The starting design was a nanobody modelled against a response regulator from Lactobacillaceae. It sat with CDR2 over a target loop, and with CDR3 and part of its framework against the adjoining helix and a nearby strand. Every structure and binding verdict here came from computation rather than experiment.

Target sequence: MFPIYLLEDDSKQRANFAAIIKNTIMIHDLAMGLICETDNSQTLMNFVDQTHQGLFFLDMQIGKQKDEGLSTAMKIREQIVGAQIVFITTHDELSILTLERKVSPLDYILKDKGLDNIKQNIIEDILKVNDLLKSDEYKRENMFNYHIGTQYYSIPISEIIYLSTSKLNPHRVTLITKTKRPNLSAI

Starting nanobody: QVKLEESGGGLVQAGGSLRLSCAASGRTISDLAMGWFRQTPGKERELVAAINPGGTLTHYADSVKGRFTISRDNAKSTVYLQMNSLKPEDTAVYYCAANDLSTKLFYWGPGTQVTVSS

In silico complex, binder last:
Amino acid sequence: MFPIYLLEDDSKQRANFAAIIKNTIMIHDLAMGLICETDNSQTLMNFVDQTHQGLFFLDMQIGKQKDEGLSTAMKIREQIVGAQIVFITTHDELSILTLERKVSPLDYILKDKGLDNIKQNIIEDILKVNDLLKSDEYKRENMFNYHIGTQYYSIPISEIIYLSTSKLNPHRVTLITKTKRPNLSAI
Amino acid sequence: QVKLEESGGGLVQAGGSLRLSCAASGRTISDLAMGWFRQTPGKERELVAAINPGGTLTHYADSVKGRFTISRDNAKSTVYLQMNSLKPEDTAVYYCAANDLSTKLFYWGPGTQVTVSS
């Protein structure tokens, strides 16, 4: 199940966005879940320490700090390189800061364009992430698995140059890849 | 495509004032977030000021609050940085930047030198 997280300090808006997310998951039968909906950036970060992926919907302003969400996004990016980050905010002046902070968000949704616009953009972003996940599943299904002793390895089939047997050691198989990998030894 | 070009840099005495301009061409800036960055040799670029497309919201670095004012004239496709009470620490190359919120693209100007002498 792919995790979705929501950080928004306004309780009414948080409930509205959470409902949009949950309804999108249900309507499209997505292998996703809204794991955290909170007004507290530290509560969100507690989940980040335990995950390697996610879609994060962040307000820029939490409490009186109008760039708290940006700071949270920086911490997420440092720990999860492939994190998908979407800002939902009234602060369209702060989009410039995402460049300085190297956040590279998936989207920047403006609250002042109305709830219908926010809803449509949330739905589109969830579906875009789902499409990326399907592409990654396809790549993983085209993997070659092998082990050397007790060490288990997996490489893309596209990385395999050849497999060969040795006349001197007929129970040994040599695996050559485009990048240097430990050779496979058959028992 | 947006092309940005800064002007108004130069040498000024500490306590003096300068006004930087950033002229945009290729499209209107009415849908772009705009900002000013600065960079000293050996340091990373830092944000100085940012302004939303409508001109109603601004953001300033703590080091320039109360001294610098960002503004925009969408009819002239121009963004300004009014710099007052200049300090030697404000010496840097100043860059204009734009962000298209719909495409997520960022655009940079080539920069203009500001030198504040003691």
């Amino acid at each position: 199940m792919f995790p979705i997280y929501l950080l928004e300090d306004d309780s009414k808006q948080r409930a509205n966005f959470a409902a949009i997310i949950k309804n999108t998951i249900m309507i499209h039968d997505l292998a996703m879940g809204l794991i955290c909906e909170t007004d507290n950036s530290q509560t969100l970060m507690n989940f980040v320490d335990q995950t390697h992926q996610g879609l994060f919907f962040l307000d820029m302003q939490i409490g009186k700090q109008k760039d708290e969400g940006l700071s949270t996004a920086m911490k997420i990016r440092e720990q999860i390189v492939g994190a998908q980050i979407v800002f939902i905010t009234t602060h369209d002046e702060l989009s410039i800061l995402t460049l300085e902070r190297k956040v590279s968000p998936l989207d920047y949704i403006l609250k002042d364009k109305g709830l219908d616009n926010i809803k449509q953009n949330i739905i589109e972003d969830i579906l875009k992430v789902n499409d990326l996940l399907k592409s990654d599943e396809y790549k993983r299904e085209n993997m070659f698995n092998y082990h050397i002793g007790t060490q288990y390895y997996s490489i893309p089939i596209s990385e395999i140059i050849y497999l060969s047997t040795s006349k001197l050691n007929p129970h040994r198989v040599t695996l050559i890849t485009k990048t240097k990998r430990p050779n496979l030894s058959a028992i | 495509q947006v092309k940005l070009e800064e002007s108004g840099g130069g040498l000024v005495q500490a306590g003096g004032s300068l006004r930087l301009s950033c002229a945009a061409s290729g499209r209107t800036i009415s849908d772009l977030a705009m900002g000013w960055f600065r960079q000293t040799p050996g340091k990373e670029r830092e944000l100085v000021a940012a302004i939303n497309p409508g001109g109603t919201l601004t953001h300033y670095a703590d080091s320039v609050k109360g001294r610098f004012t960002i503004s925009r004239d969408n009819a002239k496709s121009t963004v300004y940085l009014q710099m007052n009470s200049l300090k030697p620490e404000d010496t840097a190359v100043y860059y204009c930047a734009a962000n298209d919120l719909s495409t997520k693209l960022f655009y940079w100007g080539p920069g203009t030198q500001v030198t504040v002498s003691s």

Numbering runs sequentially along each chain, not by an antibody scheme. In CDR2, Asn52 hydrogen bonded to target Asp92, and the Thr58 backbone to target Lys66. Framework residues Phe37 and Leu47, with CDR3 Phe106, covered target Ile96, Leu97 and Leu99 in the helix. Also in CDR3, Leu101 reached target Tyr108 and Leu110, and Lys104 formed a salt bridge with target Asp107. Each design was compared with the best sequence up to that point, the parent sequence.

Taken together, p.Thr58Phe + p.Phe106Trp appeared to disfavor predicted binding. No reliable pose emerged, so the fate of the Thr58 backbone bond and of Phe106's packing on the target helix was unknown. Either larger side chain might have caused crowding.

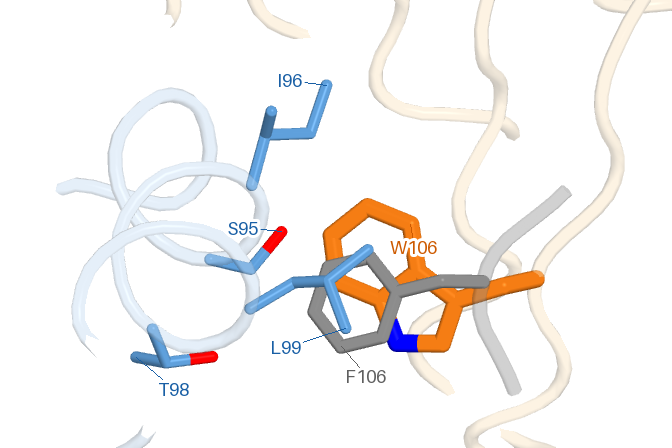
The p.Phe106Trp site by target Ser95, Ile96, Thr98 and Leu99, with the old side chain gray, the new one orange and target residues blue. These views use one predicted model apiece and draw its polar contacts as dashes; the description keeps to bonds found in a majority of the models.

Against the target, p.Ala50Glu performed better in the model and became the parent sequence. In CDR2, Ala50 had only grazed target Glu93 and Ile96. In a shifted pose, Glu50 packed against target Leu94 and Ile96 and hydrogen bonded to the backbone of target Ser95, Ile96 and Leu97. Backbone NH groups at the start of a helix often lack partners, so the carboxylate was plausibly capping them.

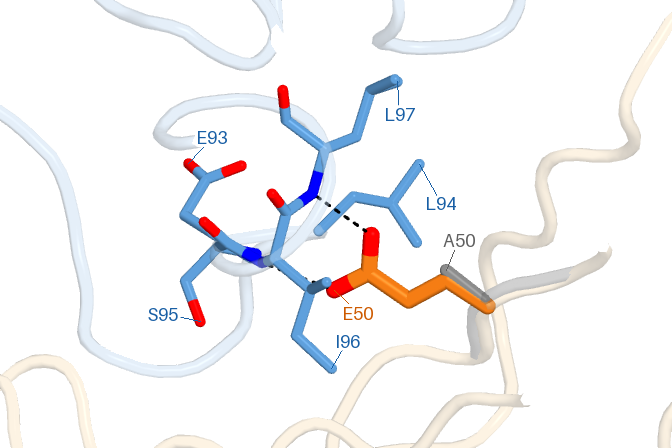
The p.Ala50Glu site by target Glu93 through Leu97, with the old binder laid onto the new pose.

From what the model said, p.Asn52Gly likely diminished binding. Asn52 had hydrogen bonded to target Asp92, including its backbone, and packed against target Asp92 and Glu93. Glycine kept only glancing contact, and nothing seemed to compensate in this background.

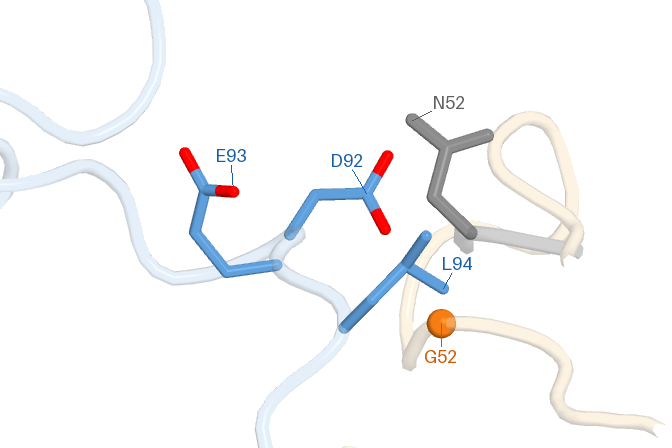
The p.Asn52Gly site by target Asp92, Glu93 and Leu94.

The p.Pro53Ile design was expected to bind much less tightly than the parent sequence. Pro53 had rested against target His91 and Asp92, whereas the mutant gave no dependable pose. Swapping a rigid ring for a branched side chain may have disturbed CDR2, but there were no contacts to confirm that.

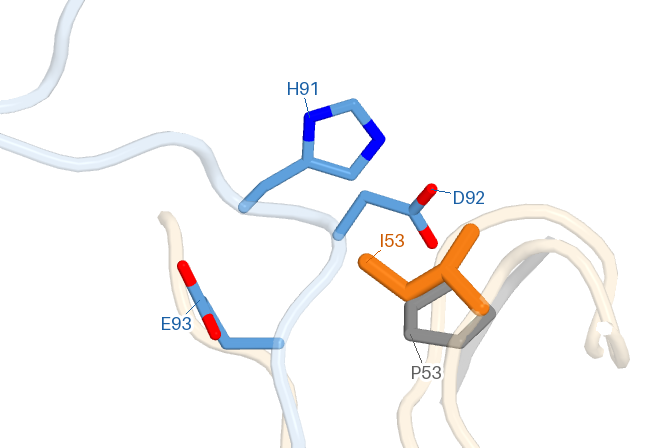
The p.Pro53Ile site by target His91, Asp92 and Glu93, with the variant laid onto the earlier design's pose.

With p.Leu57Lys + p.Leu101Ile, predicted engagement with the target intensified, and both mutations were carried forward. In CDR2, Leu57 had packed on target Leu94, while Lys57 lay against target Glu93 and hydrogen bonded to the target Thr90 backbone. A positive charge plausibly suited this acidic loop. Ile101 kept leucine's contacts with target Ser95, Tyr108 and Leu110 and added target Asp92. The pose also moved, and Glu50 gained a hydrogen bond to target Ser95, so neither mutation could claim the credit alone.

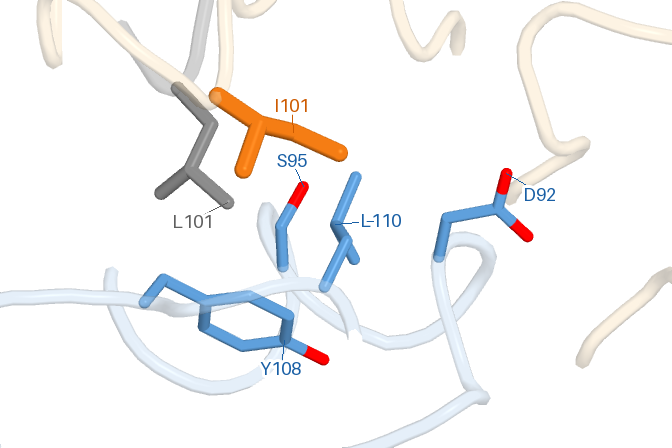
The p.Leu101Ile site by target Asp92, Ser95, Tyr108 and Leu110, with the old binder laid onto the new pose.

With p.Thr58Ala, predicted affinity stayed about level, and Thr58 was retained. The bond to target Lys66 came from the backbone, which probably explained why alanine could stand in. Ile101 lost contact with target Leu110 at no evident cost.

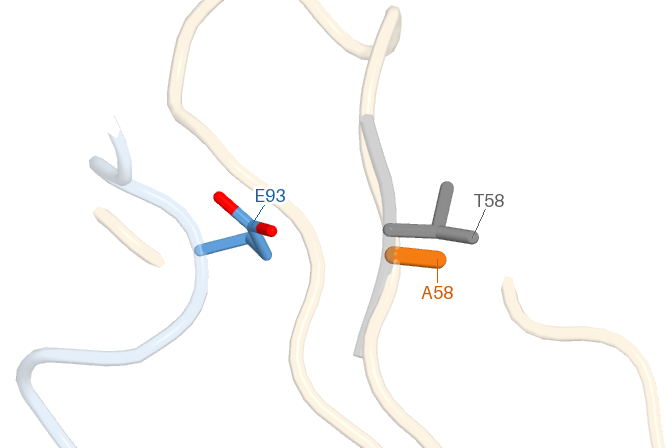
The p.Thr58Ala site by target Glu93.

As a pair, p.Asn52Thr + p.Thr58Tyr appeared to strongly disfavor binding in the model. The parent sequence had bonded to target Asp92 and Lys66 through these positions, but this design could not be placed with confidence. Shorter reach at 52 and extra bulk at 58 were both possible causes.

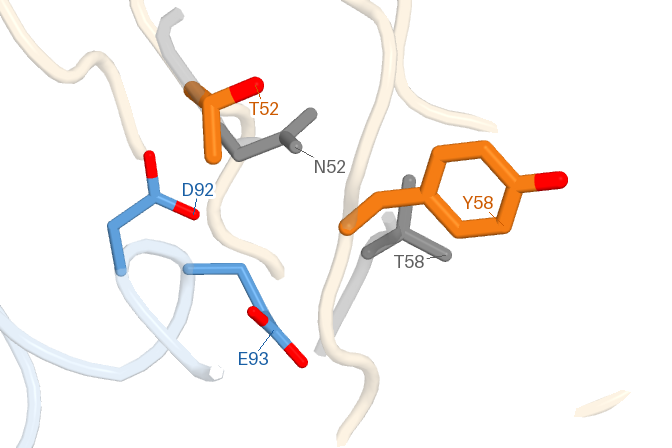
The p.Asn52Thr + p.Thr58Tyr sites by target Asp92 and Glu93.

The p.His59Arg + p.Leu105Phe form performed far worse in the prediction than the parent sequence. At the end of CDR2, His59 had covered target Leu94 and Leu97. Arginine kept the first, dropped the second and hydrogen bonded to target Ser95, while the pose shifted and Thr58 lost its bond to target Lys66. CDR3 position 105 made no stable contact either way, which pointed toward the arginine without isolating it.

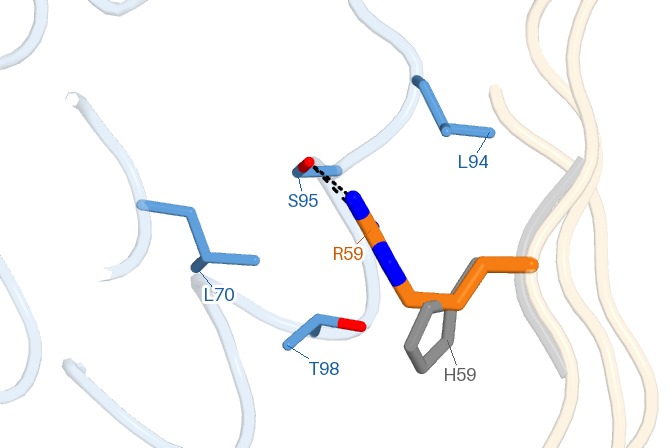
The p.His59Arg site by target Leu70, Leu94, Ser95 and Thr98, with the old binder laid onto the new pose.

According to the model, p.Ile101Leu + p.Phe106Asp likely diminished binding sharply. Leu101 gave up isoleucine's contacts with target Asp92 and Leu110. Phe106 had covered target Ile96 and Leu99, but aspartate reached only the latter, and Leu47 also came off target Ile96. Placing a charge on this hydrophobic patch seemed the likelier problem, since earlier parents had tolerated Leu101.

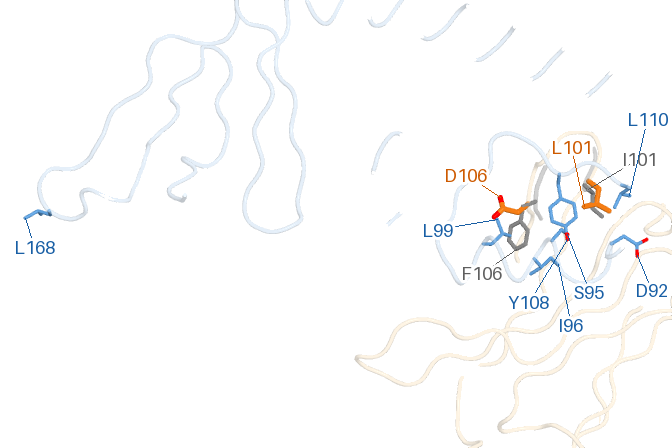
The p.Ile101Leu + p.Phe106Asp sites by target Asp92, Ser95, Ile96, Leu99, Tyr108 and Leu110.

The p.Glu50Ala reversion was expected to bind less tightly than the parent sequence. All of the glutamate's hydrogen bonds to the start of the target helix disappeared, and Leu47 lost its packing on target Ile96 and Glu100. This supported the capping explanation in a second background.

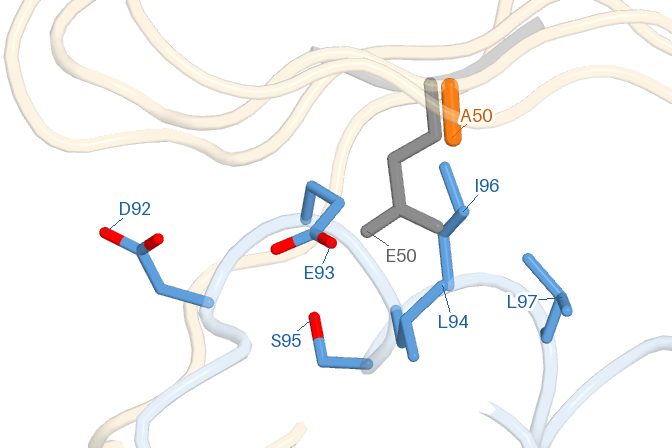
The p.Glu50Ala site by target Asp92 through Leu97.

Modelled engagement faded greatly with p.Asn52Phe. The ring touched more of the target, from Asp92 through Ser95, but could not replace asparagine's hydrogen bond to target Asp92. The pose shifted, breaking a salt bridge between framework Glu44 and target Lys102. The extra bulk seemed to displace the nanobody more than anchor it.

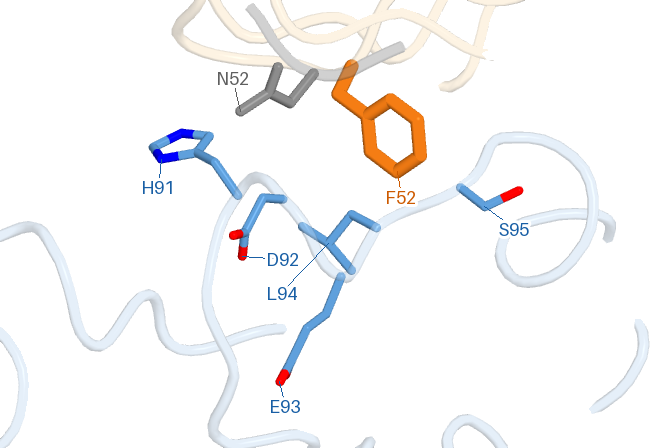
The p.Asn52Phe site by target His91 through Ser95.

With p.His59Asp, predicted affinity decreased. Aspartate gained a salt bridge to target Lys66 and kept contact with target Leu94, but let go of target Leu97. Covering both leucines was apparently worth more than the ion pair.

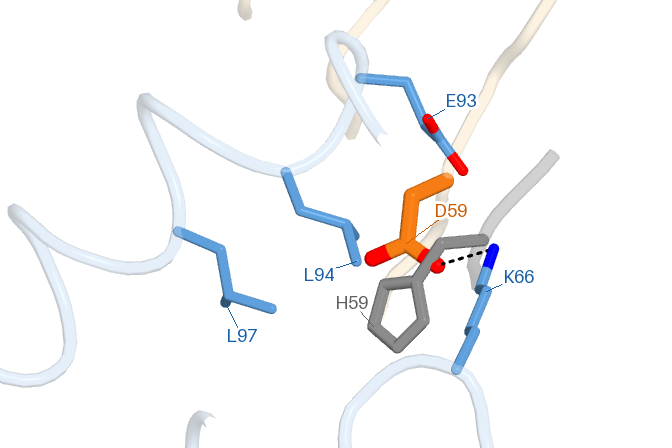
The p.His59Asp site by target Lys66, Glu93, Leu94 and Leu97.

In combination, p.Met34Ile + p.Leu105Pro appeared to disfavor modelled binding. CDR1 position 34 only brushed target Ile96 before and after, and position 105 still had no lasting contact. Elsewhere, Asn99 lost its hydrogen bond to target Ser95, and Lys104 its packing on target Asp107. Proline may have reshaped CDR3, though a change in core packing at 34 could also have contributed.

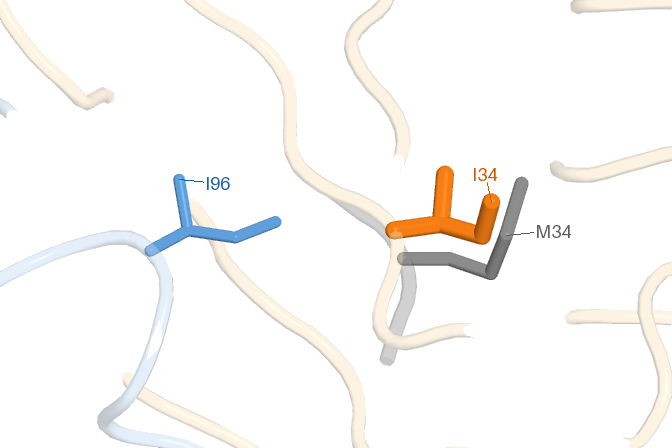
The p.Met34Ile site by target Ile96.

Against the target, p.Glu50Asp + p.Thr58Asp performed much worse in the model. Asp58 kept the backbone bond to target Lys66, but Asp50 made none of glutamate's hydrogen bonds, and Leu47 pulled away from target Ile96 and Glu100. Aspartate was probably too short to cap the helix, although added charge at 58 might also have hurt.

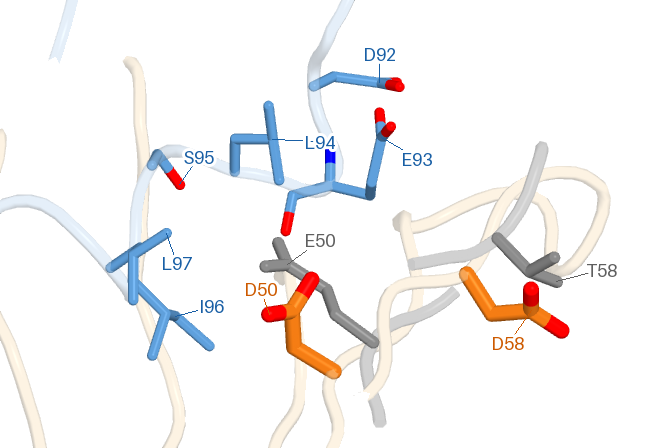
The p.Glu50Asp + p.Thr58Asp sites by target Asp92 through Leu97.

By the model's account, p.Asn52Gly + p.His59Tyr likely enhanced binding, and the pair became the new parent sequence. Gly52 gave up the hydrogen bond to target Asp92, but the Gly54 backbone picked one up. Tyr59 covered target Leu94 and Leu97 as histidine had, perhaps more fully with its larger ring. Glycine had hurt on its own earlier, so tyrosine was the tempting explanation, but the background had changed too and neither mutation was isolated here.

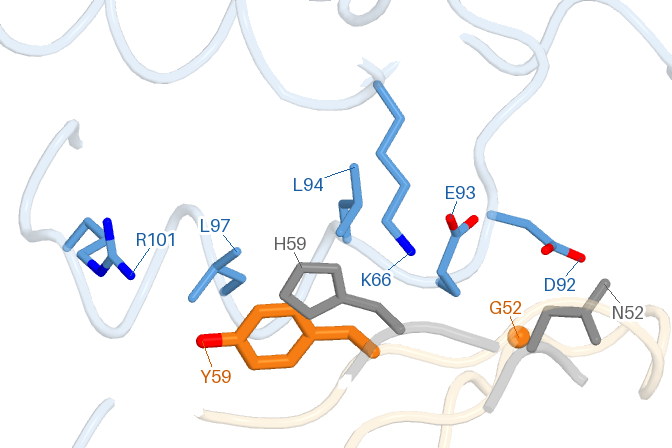
The p.Asn52Gly + p.His59Tyr sites by target Lys66, Asp92, Glu93, Leu94, Leu97 and Arg101.

The p.Glu50Asp + p.Thr58Ile design was predicted to bind far less tightly than the parent sequence. Asp50 again missed the helix backbone, packing only on target Ile96. Ile58 lost the bond to target Lys66, and Gly54 its bond to target Asp92. A new salt bridge from Lys57 to target Asp112 evidently did not make up for these losses.

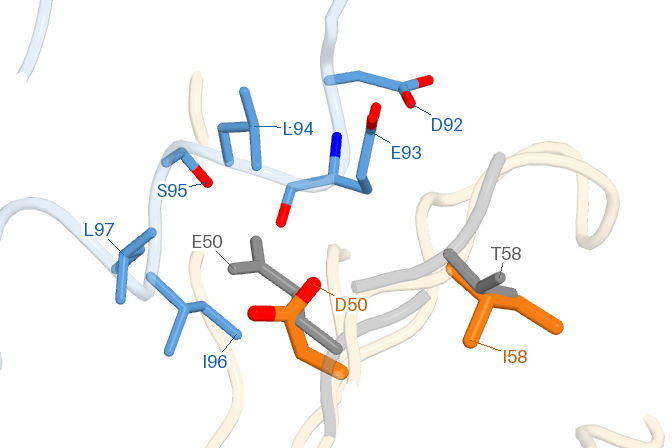
The p.Glu50Asp + p.Thr58Ile sites by target Asp92 through Leu97.

Computed engagement remained about steady with p.Pro53Lys + p.Tyr59Trp, and neither was kept. Where proline had packed on target Asp92, Lys53 bonded to it through the backbone and formed a salt bridge with target Asp112. Trp59 covered the same leucines as tyrosine. Gly54's bond and CDR1 Ala33's contact with target Ile96 were lost, so gains and losses may have cancelled. Proline was evidently not indispensable in this setting.

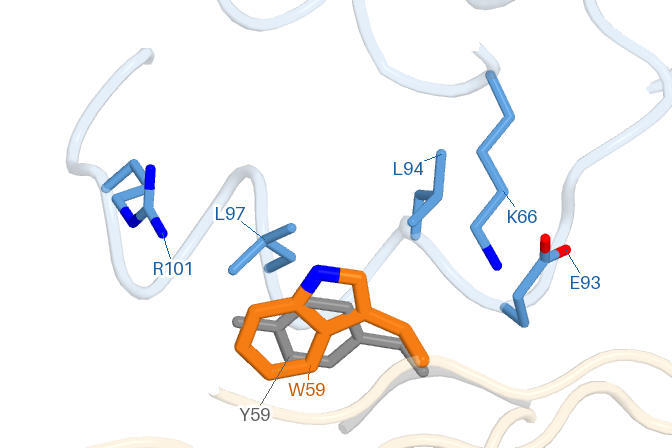
The p.Tyr59Trp site by target Lys66, Glu93, Leu94, Leu97 and Arg101.

With p.Asn99Gln, expected affinity essentially stayed put, so Asn99 remained. The longer CDR3 amide still hydrogen bonded to target Ser95 and packed on target Ile96. Glu50 lost one bond to target Ser95 but kept those to the helix backbone.

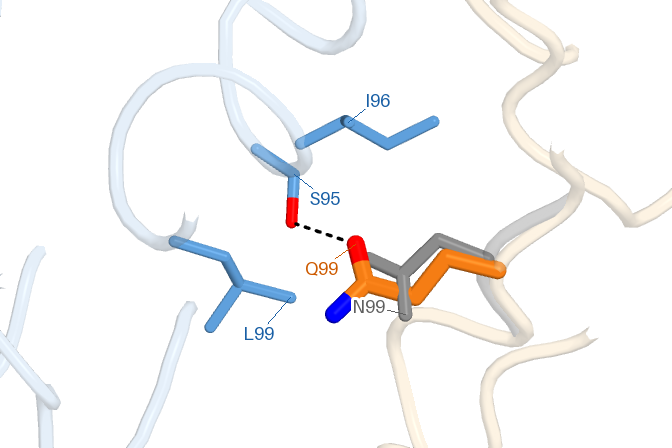
The p.Asn99Gln site by target Ser95, Ile96 and Leu99.

The best design overall was therefore p.Ala50Glu + p.Asn52Gly + p.Leu57Lys + p.His59Tyr + p.Leu101Ile. It was predicted to bind far better than the start, with a confidently modelled interface.

Its sequence: QVKLEESGGGLVQAGGSLRLSCAASGRTISDLAMGWFRQTPGKERELVAEIGPGGTKTYYADSVKGRFTISRDNAKSTVYLQMNSLKPEDTAVYYCAANDISTKLFYWGPGTQVTVSS

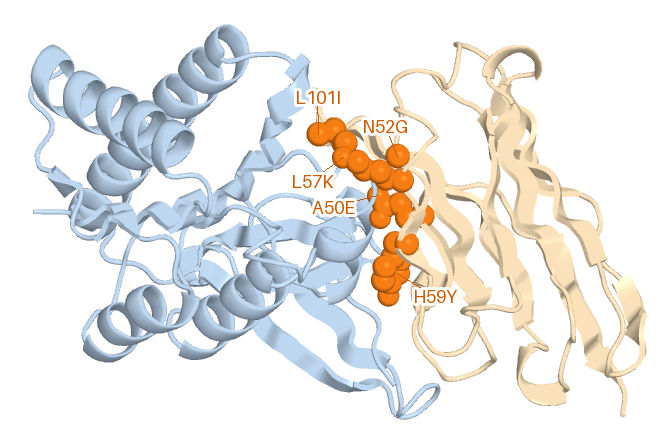
The whole final complex, with the target pale blue, the binder pale orange and side chains that differ from the start as orange spheres.

For this target, the predictions most clearly favored glutamate at nanobody position 50, long enough to reach the backbone of target Ser95 to Leu97. Around it, they favored hydrophobic cover: an aromatic at 59 over target Leu94 and Leu97, Phe37 and Leu47 on the helix, Phe106 over target Ile96 and Leu99, and an aliphatic residue at 101 against target Tyr108 and Leu110. The acidic loop seemed to suit Lys57 and a hydrogen bond to target Asp92, from either Asn52 or the Gly54 backbone. An amide at 99 served target Ser95, while Glu44 and Lys104 supplied salt bridges to target Lys102 and Asp107.

The predictions argued against alanine at 50, phenylalanine at 52, isoleucine at 53 and aspartate at 59. Aspartate at 50 or 106, arginine at 59, bulky residues at 58 and proline at 105 also looked unfavorable, though each appeared only alongside another mutation.